# A minibinder against a dioxygenase ferredoxin subunit

The surface covered by the binder consisted mostly of loops, with a few strand and helix residues, and it presented aromatic rings, aliphatic side chains, glutamates and exposed backbone. It belonged to the 3-phenylpropionate/trans-cinnamate dioxygenase ferredoxin subunit from Microbacteriaceae.

Target sequence: MSRMKALDLSDLVQDQATRVVLDDVPMAVVLDSEGNVHAIGDTCTHGEISLSEGFVDGDTLECWAHGSAFSLCTGKPLNLPAYEPVPVYVVEIEDGVVYIDPHVTKEIAV

Starting binder, a helical design of 73 residues: GLSEEERRRMLRELEEQLRRMANPEYRERMWRRQKKVLRRKGVDVTTPEAREKYVRGYRRGFEDVARMIEELQ

Modelled complex:
């Protein structure tokens, strides 16, 4: 089994990002306002800033340093200065536990 | 490699963002948002040096992207 326990679902705060490190892979885990759980790479592609310190708005996570927002669904930046996507991880929830395989990312259409 | 269309779009957006950064009111709004995060991190945000560091860093991020686009030509 390659997935790992990331955290308990009850540890998440809606509309806030939580930083989780699995097998040395840092991630921003977000419970959005619709109850969906997302996991994206924690490092802003522009400036190596932790995205989990930023601002959640709907299905986006905005870097606090330079204001690039990333789609939680696709990992793509919505505005400059970031122009490269972050990885998006597959999230599984079982019995109130969030599981993620840090080595499996979603395939995102161009 | 960026397509020519993507390059032009990025340069246009970049020029607009740099124009906004020349506006003191916009810089003030951006600093207010950064201060909220910095306070949570325990950074002293009351000094002129703190403002200068983070407001200038914000602007420089866009200027770095402009330089990168020029170097990719």

All structures and binding outcomes here were calculated, and none was measured. Each round altered the best design so far, called the parent, and was compared with it.

## 1. Q34L

Predicted affinity fell with Q34L, in helix 2. The binder's Gln34 had hydrogen-bonded to the backbone of target Ala65, which a leucine side chain cannot do. Losing that bond was a plausible cause, although the variant could not be placed reliably on the target. The starting design remained the parent.

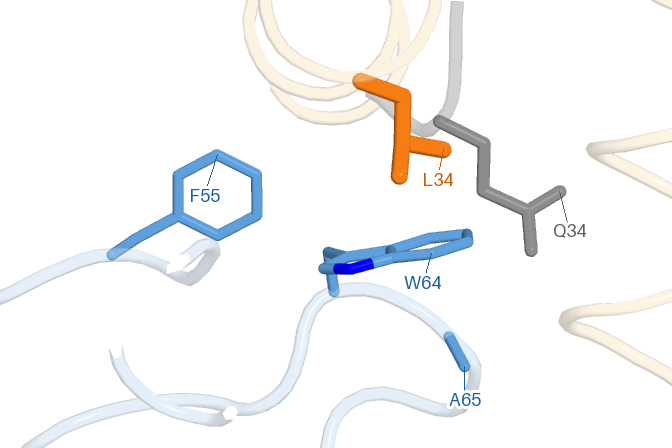
Q34L near target Phe55, Trp64 and Ala65, with the old side chain in gray, the new one in orange and target residues in blue. Only one of the repeated predictions is pictured each time, with dashes for its possible hydrogen bonds; the text goes by what most predictions agree on, which may be fewer bonds.

## 2. L14K

The helix 1 substitution L14K ranked worse and was dropped. Binder Leu14 had only grazed target Leu80, and the model gave no dependable position for the lysine variant. A charged side chain may have been poorly suited to such nonpolar surroundings.

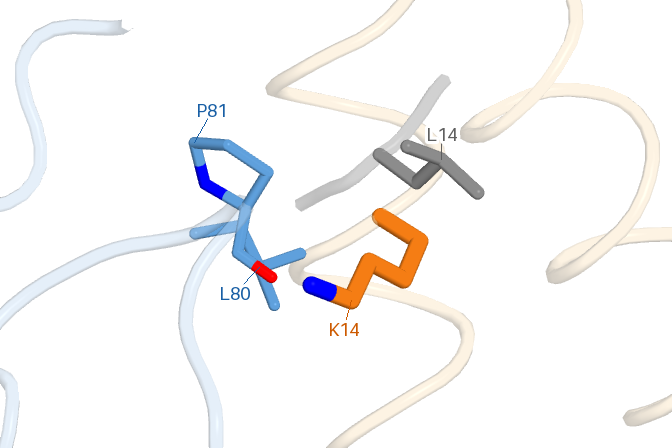
L14K overlaid on the parent's pose, beside target Leu80 and Pro81.

## 3. D64L

Computed binding went up sharply with D64L, in helix 3, and this variant became the parent. Binder Asp64 had made no lasting contact, whereas the leucine lay against target His46, His66 and Pro81. Leucine can cover such rings without the cost of stripping water from a carboxylate, which probably contributed.

The binder also shifted on the target. In helix 1, its Leu14 met target Pro81, its Met21 met target His66, and its Gln17 hydrogen-bonded to that histidine's backbone. In helix 2, its Val37 and Leu38 left target Trp64, and its Lys41 lost a salt bridge to target Glu53. The gain may therefore have reflected the whole rearrangement.

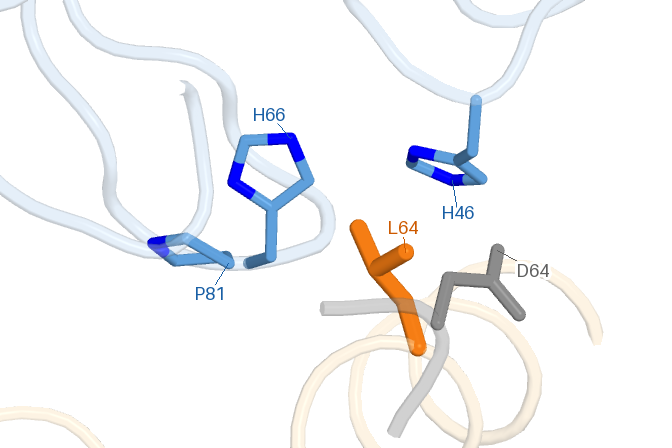
D64L with target His46, His66 and Pro81, the earlier binder overlaid on the new pose.

## 4. Q17R+E25A+Q34L+R40H

The calculation favored Q17R+E25A+Q34L+R40H, and all four substitutions were carried forward. In helix 1, binder Arg17 kept the bond to the backbone of target His66, added one to the backbone of target Leu80 and rested on target Gly67. Arginine's reach and multiple donors suit exposed loop carbonyls.

In the binder's helix 2, position 25 made no stable contact before or after. His40, like the arginine it replaced, touched and hydrogen-bonded to target Gln16, while binder Leu38 gained contact with target Glu53. Binder Leu34 lay against target Trp64, as Gln34 had in the shifted pose. Since the glutamine's original hydrogen bond was already gone, leucine may have cost less than in round 1. No single substitution could be given the credit.

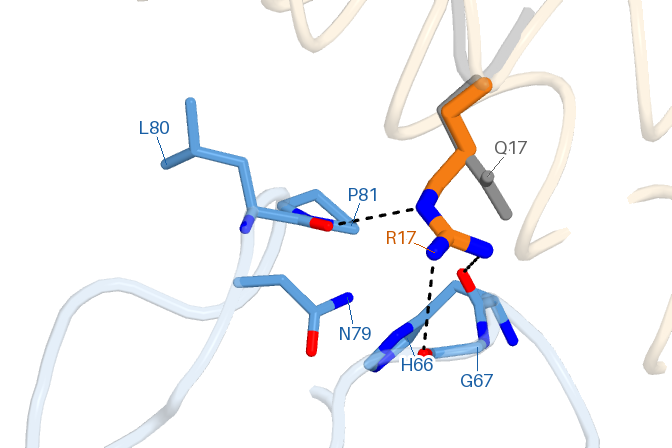
Q17R among target His66, Gly67, Asn79, Leu80 and Pro81.

## 5. K41Q

K41Q, in helix 2, left predicted affinity essentially unchanged, and the parent was retained. Binder Lys41 had hydrogen-bonded to the backbone of target Ala17 and Ser52, and glutamine kept only the latter bond. Neither the positive charge nor the lost bond appeared essential.

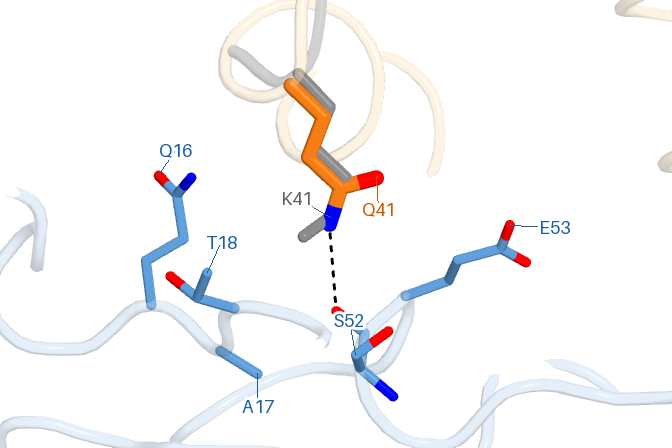
K41Q near target Gln16, Ala17, Thr18, Ser52 and Glu53.

## 6. Y54F

Y54F, in helix 3, was strongly disfavored by the calculation and was not kept. Binder Tyr54 had rested against target Trp64, and the variant yielded no trustworthy complex. Phenylalanine lacks only the hydroxyl, so that group seemed to matter, but the parent's contacts did not show why.

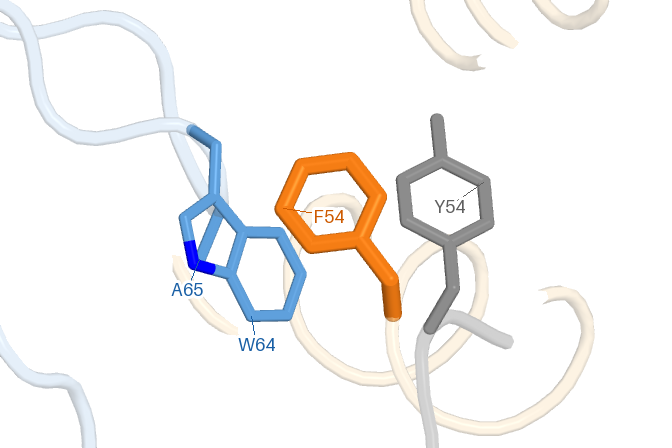
Y54F superimposed on the parent's pose, with target Trp64 and Ala65.

## 7. K53Y

Predicted affinity rose with K53Y, in helix 3, which joined the parent. Binder Lys53 had merely brushed target Trp64. The tyrosine packed against target Trp64 and Glu53 and hydrogen-bonded to the glutamate. A ring tipped with a hydroxyl apparently suited this pairing of aromatic and acidic neighbors.

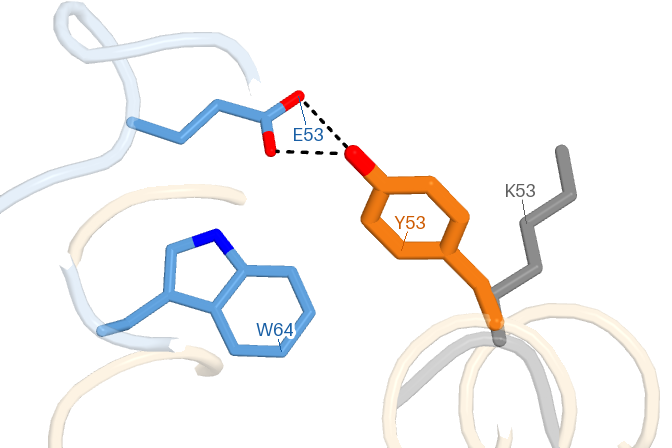
K53Y beside target Glu53 and Trp64.

## 8. L38V

The helix 2 substitution L38V ranked far worse, so leucine stayed. Binder Leu38 had leaned on target Glu53, while the variant's placement was uncertain. Valine is shorter and branches at its beta carbon, so it may have both fallen short of the target and weakened the helix.

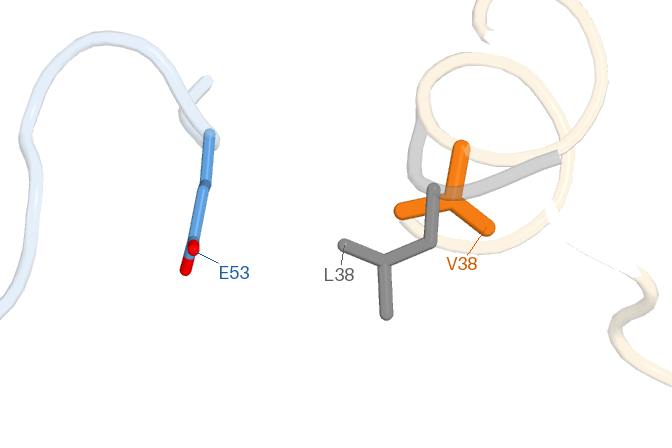
L38V next to target Glu53.

## 9. Y53Q

Computed binding went down steeply with Y53Q, which was discarded. Glutamine sustained none of binder Tyr53's contacts with target Glu53 and Trp64. Further along helix 3, binder Arg60 also stopped packing against target Glu48. Hydrogen-bonding ability alone seemed a poor replacement for the tyrosine.

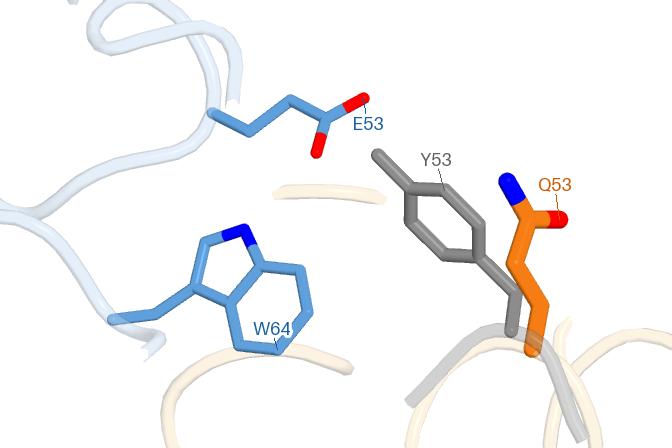
Y53Q with target Glu53 and Trp64.

## 10. R33T

R33T, in helix 2, was expected to reduce affinity greatly, and the parent stood. Threonine preserved binder Arg33's contact with target Phe55 but lost its salt bridge to target Glu62. Binder Met21 also came away from target His66. The result suggested that this position needed length and positive charge as well as packing.

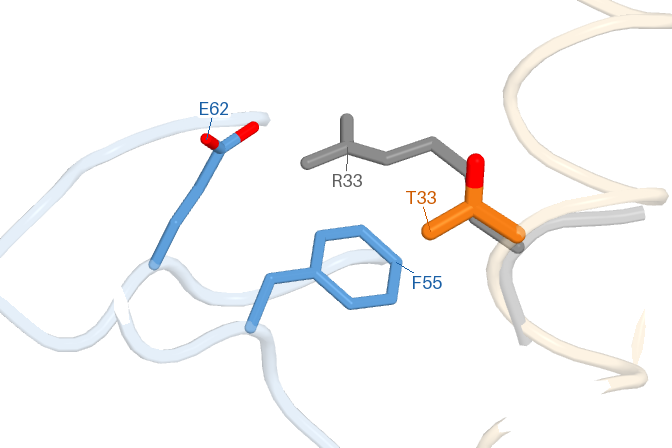
R33T near target Phe55 and Glu62.

## 11. E13T+L34F+K41G+M68E

E13T+L34F+K41G+M68E, spanning all three helices, ranked far worse and was set aside. In the parent, Glu13 had touched target Leu80 and bonded to its backbone, and binder Lys41 had bonded to target Ala17 and Ser52. Binder Leu34 and Met68 had covered target Trp64 and Pro81, respectively.

No reliable pose emerged for the variant. Lost hydrogen bonds, a bulkier ring, a helix-loosening glycine and a charge beside the proline were all possible causes, and they could not be separated.

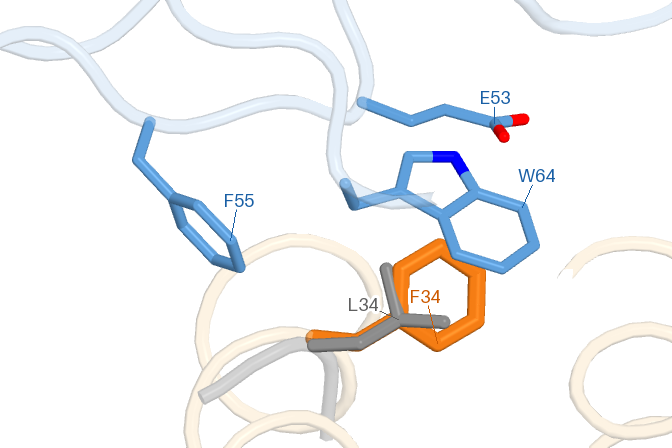
L34F among target Glu53, Phe55 and Trp64.

## 12. Y53L

With Y53L, in helix 3, predicted affinity fell sharply, and tyrosine was retained. Leucine only skimmed target Trp64 and lost the tyrosine's hold on target Glu53. Binder Met21 and Leu38 also parted from target His66 and Glu53, respectively. Together with the lysine and glutamine results, this suggested that neither polarity nor hydrophobicity alone matched a ring bearing a hydroxyl.

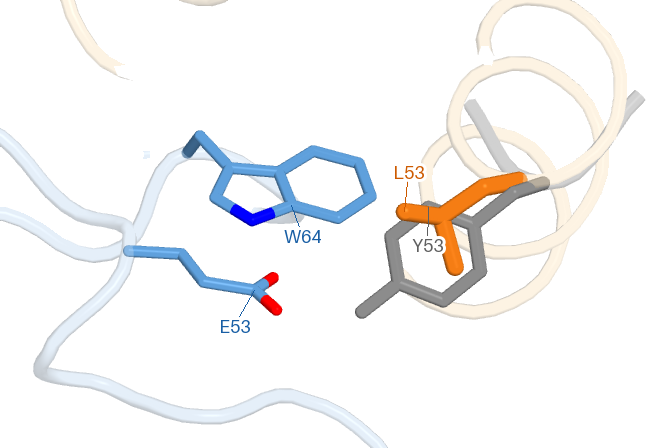
Y53L beside target Glu53 and Trp64.

## 13. L34V+V37R+G61I+M68V

The calculation heavily disfavored L34V+V37R+G61I+M68V, and none was adopted. In the parent's helix 2, Leu34 had contacted target Trp64, and Val37 had sat against target Glu53 and Phe55. In its helix 3, Gly61 had lightly touched target Ala65 and His66, and Met68 had covered target Pro81.

Enlarging binder positions 37 and 61 may have crowded the interface, while the two new valines may have left gaps. Without a credible pose, both explanations remained tentative.

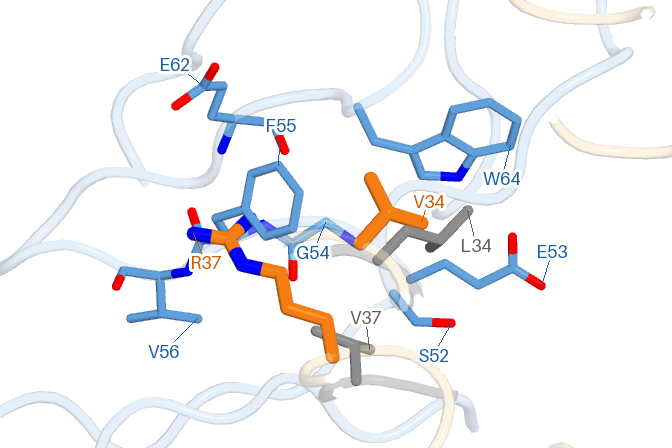
L34V+V37R overlaid on the parent's pose, near target Glu53, Phe55, Glu62 and Trp64.

## 14. R17E+R33M+L34V+Y58A

Computed binding dropped greatly with R17E+R33M+L34V+Y58A, leaving the parent in place. Glutamate could not donate binder Arg17's hydrogen bonds to the target backbone, nor could methionine form binder Arg33's salt bridge with target Glu62. The other substitutions trimmed binder Leu34, which had rested on target Trp64, and binder Tyr58, which had grazed target Trp64 and Ala65. The modelled complex was uncertain, and no one loss could be singled out.

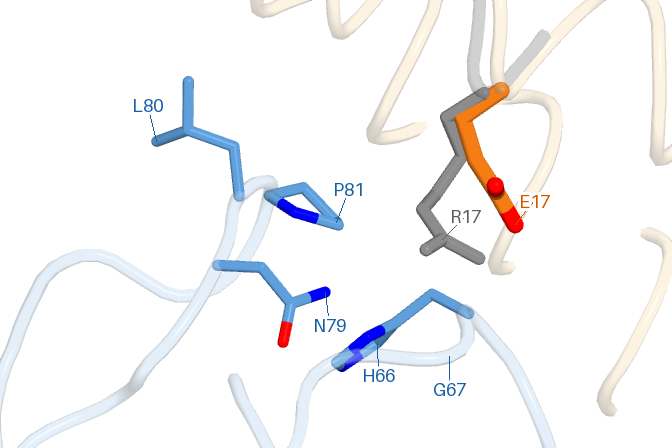
R17E superimposed on the parent's pose, with target His66, Gly67 and Leu80.

## 15. L34I

L34I, in helix 2, ranked far worse and was rejected. Isoleucine kept the leucine's contact with target Trp64 and added one with target Glu53, but binder Met21 lost target His66. Moving the branch closer to the backbone may have disturbed how the helices sat, since the local contacts alone did not explain so large a fall.

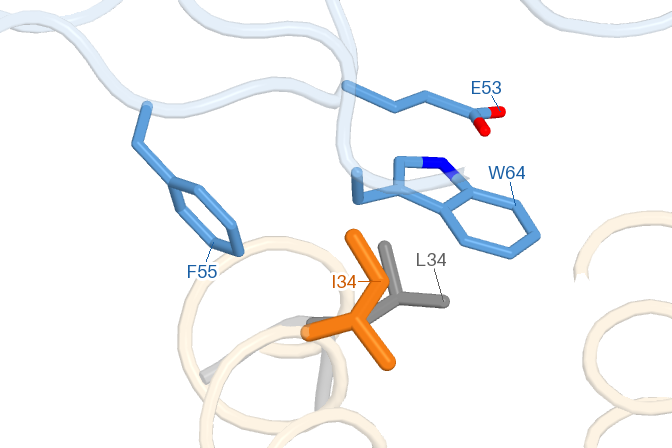
L34I near target Glu53, Phe55 and Trp64.

## 16. G57A

The helix 3 substitution G57A was expected to reduce affinity substantially, so glycine remained. Binder Gly57 had lain just within reach of target Ile49, Trp64 and Ala65. Alanine packed against that tryptophan, and binder Leu64 regained target His46. These added contacts did not account for the outcome, though the methyl group may have prevented a close approach of the helix.

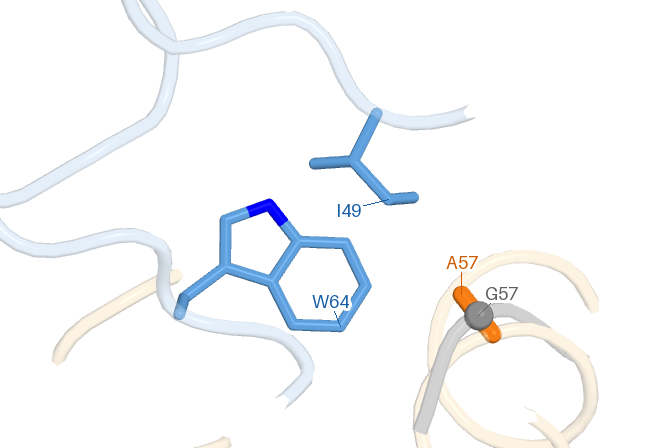
G57A with target Ile49 and Trp64.

## 17. R17Q+L64V+V65W+M68D

Predicted affinity fell far below the parent's with R17Q+L64V+V65W+M68D, which was not carried forward. In helix 1, binder Gln17 touched target Leu80 and kept the bond to its backbone, but lost target His66 and Gly67.

In helix 3, binder Val64 and Asp68 met target His46, by packing and a hydrogen bond respectively, instead of covering target Pro81. The bulky binder Trp65 spread across target His46, His66 and Pro81, where valine had touched only the proline. Binder Glu13 lost its bond to target Leu80, and binder Arg60 its packing on target Glu48. The new contacts apparently failed to offset these losses, though no substitution was tested alone.

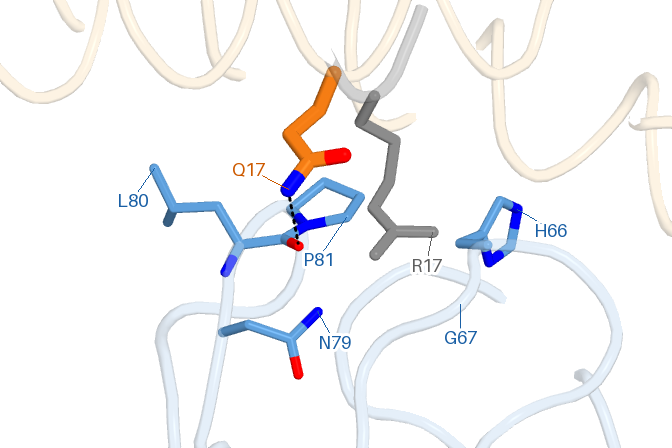
R17Q among target His66, Gly67, Leu80 and Pro81.

## The final design and what the target favored

The best design came from round 7. It carried Q17R+E25A+Q34L+R40H+K53Y+D64L, ranked far better than the start and had a confidently predicted interface.

Final sequence: GLSEEERRRMLRELEERLRRMANPAYRERMWRRLKKVLRHKGVDVTTPEAREYYVRGYRRGFELVARMIEELQ

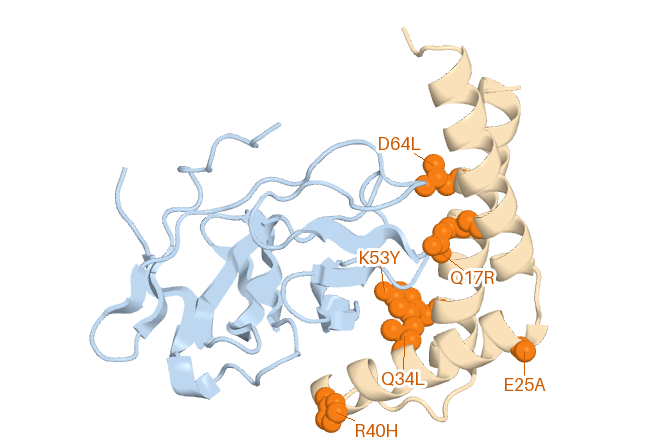
The final complex, with the target in pale blue, the binder in pale orange and side chains that differ from the start as orange spheres.

Around target His66, Leu80 and Pro81, the predictions favored nonpolar cover from binder Leu64, accompanied by Met10, Leu14, Met21, Val65 and Met68. Binder Glu13 and Arg17 supplied hydrogen bonds to the nearby target backbone, although neither was tested alone.

Around target Glu53 and Trp64, the calculation preferred tyrosines at binder positions 53 and 54, leucine over the beta-branched replacements tried at 34 and 38, and glycine at 57. It also preferred arginine at binder position 33, reaching target Phe55 and Glu62, while binder position 41 tolerated glutamine.

The predictions argued against charge at binder positions 14 and 64, against giving up the Arg33 salt bridge, and against assuming that a conservative substitution was safe. Removing a hydroxyl, moving a branch or adding a methyl group each sharply lowered computed binding.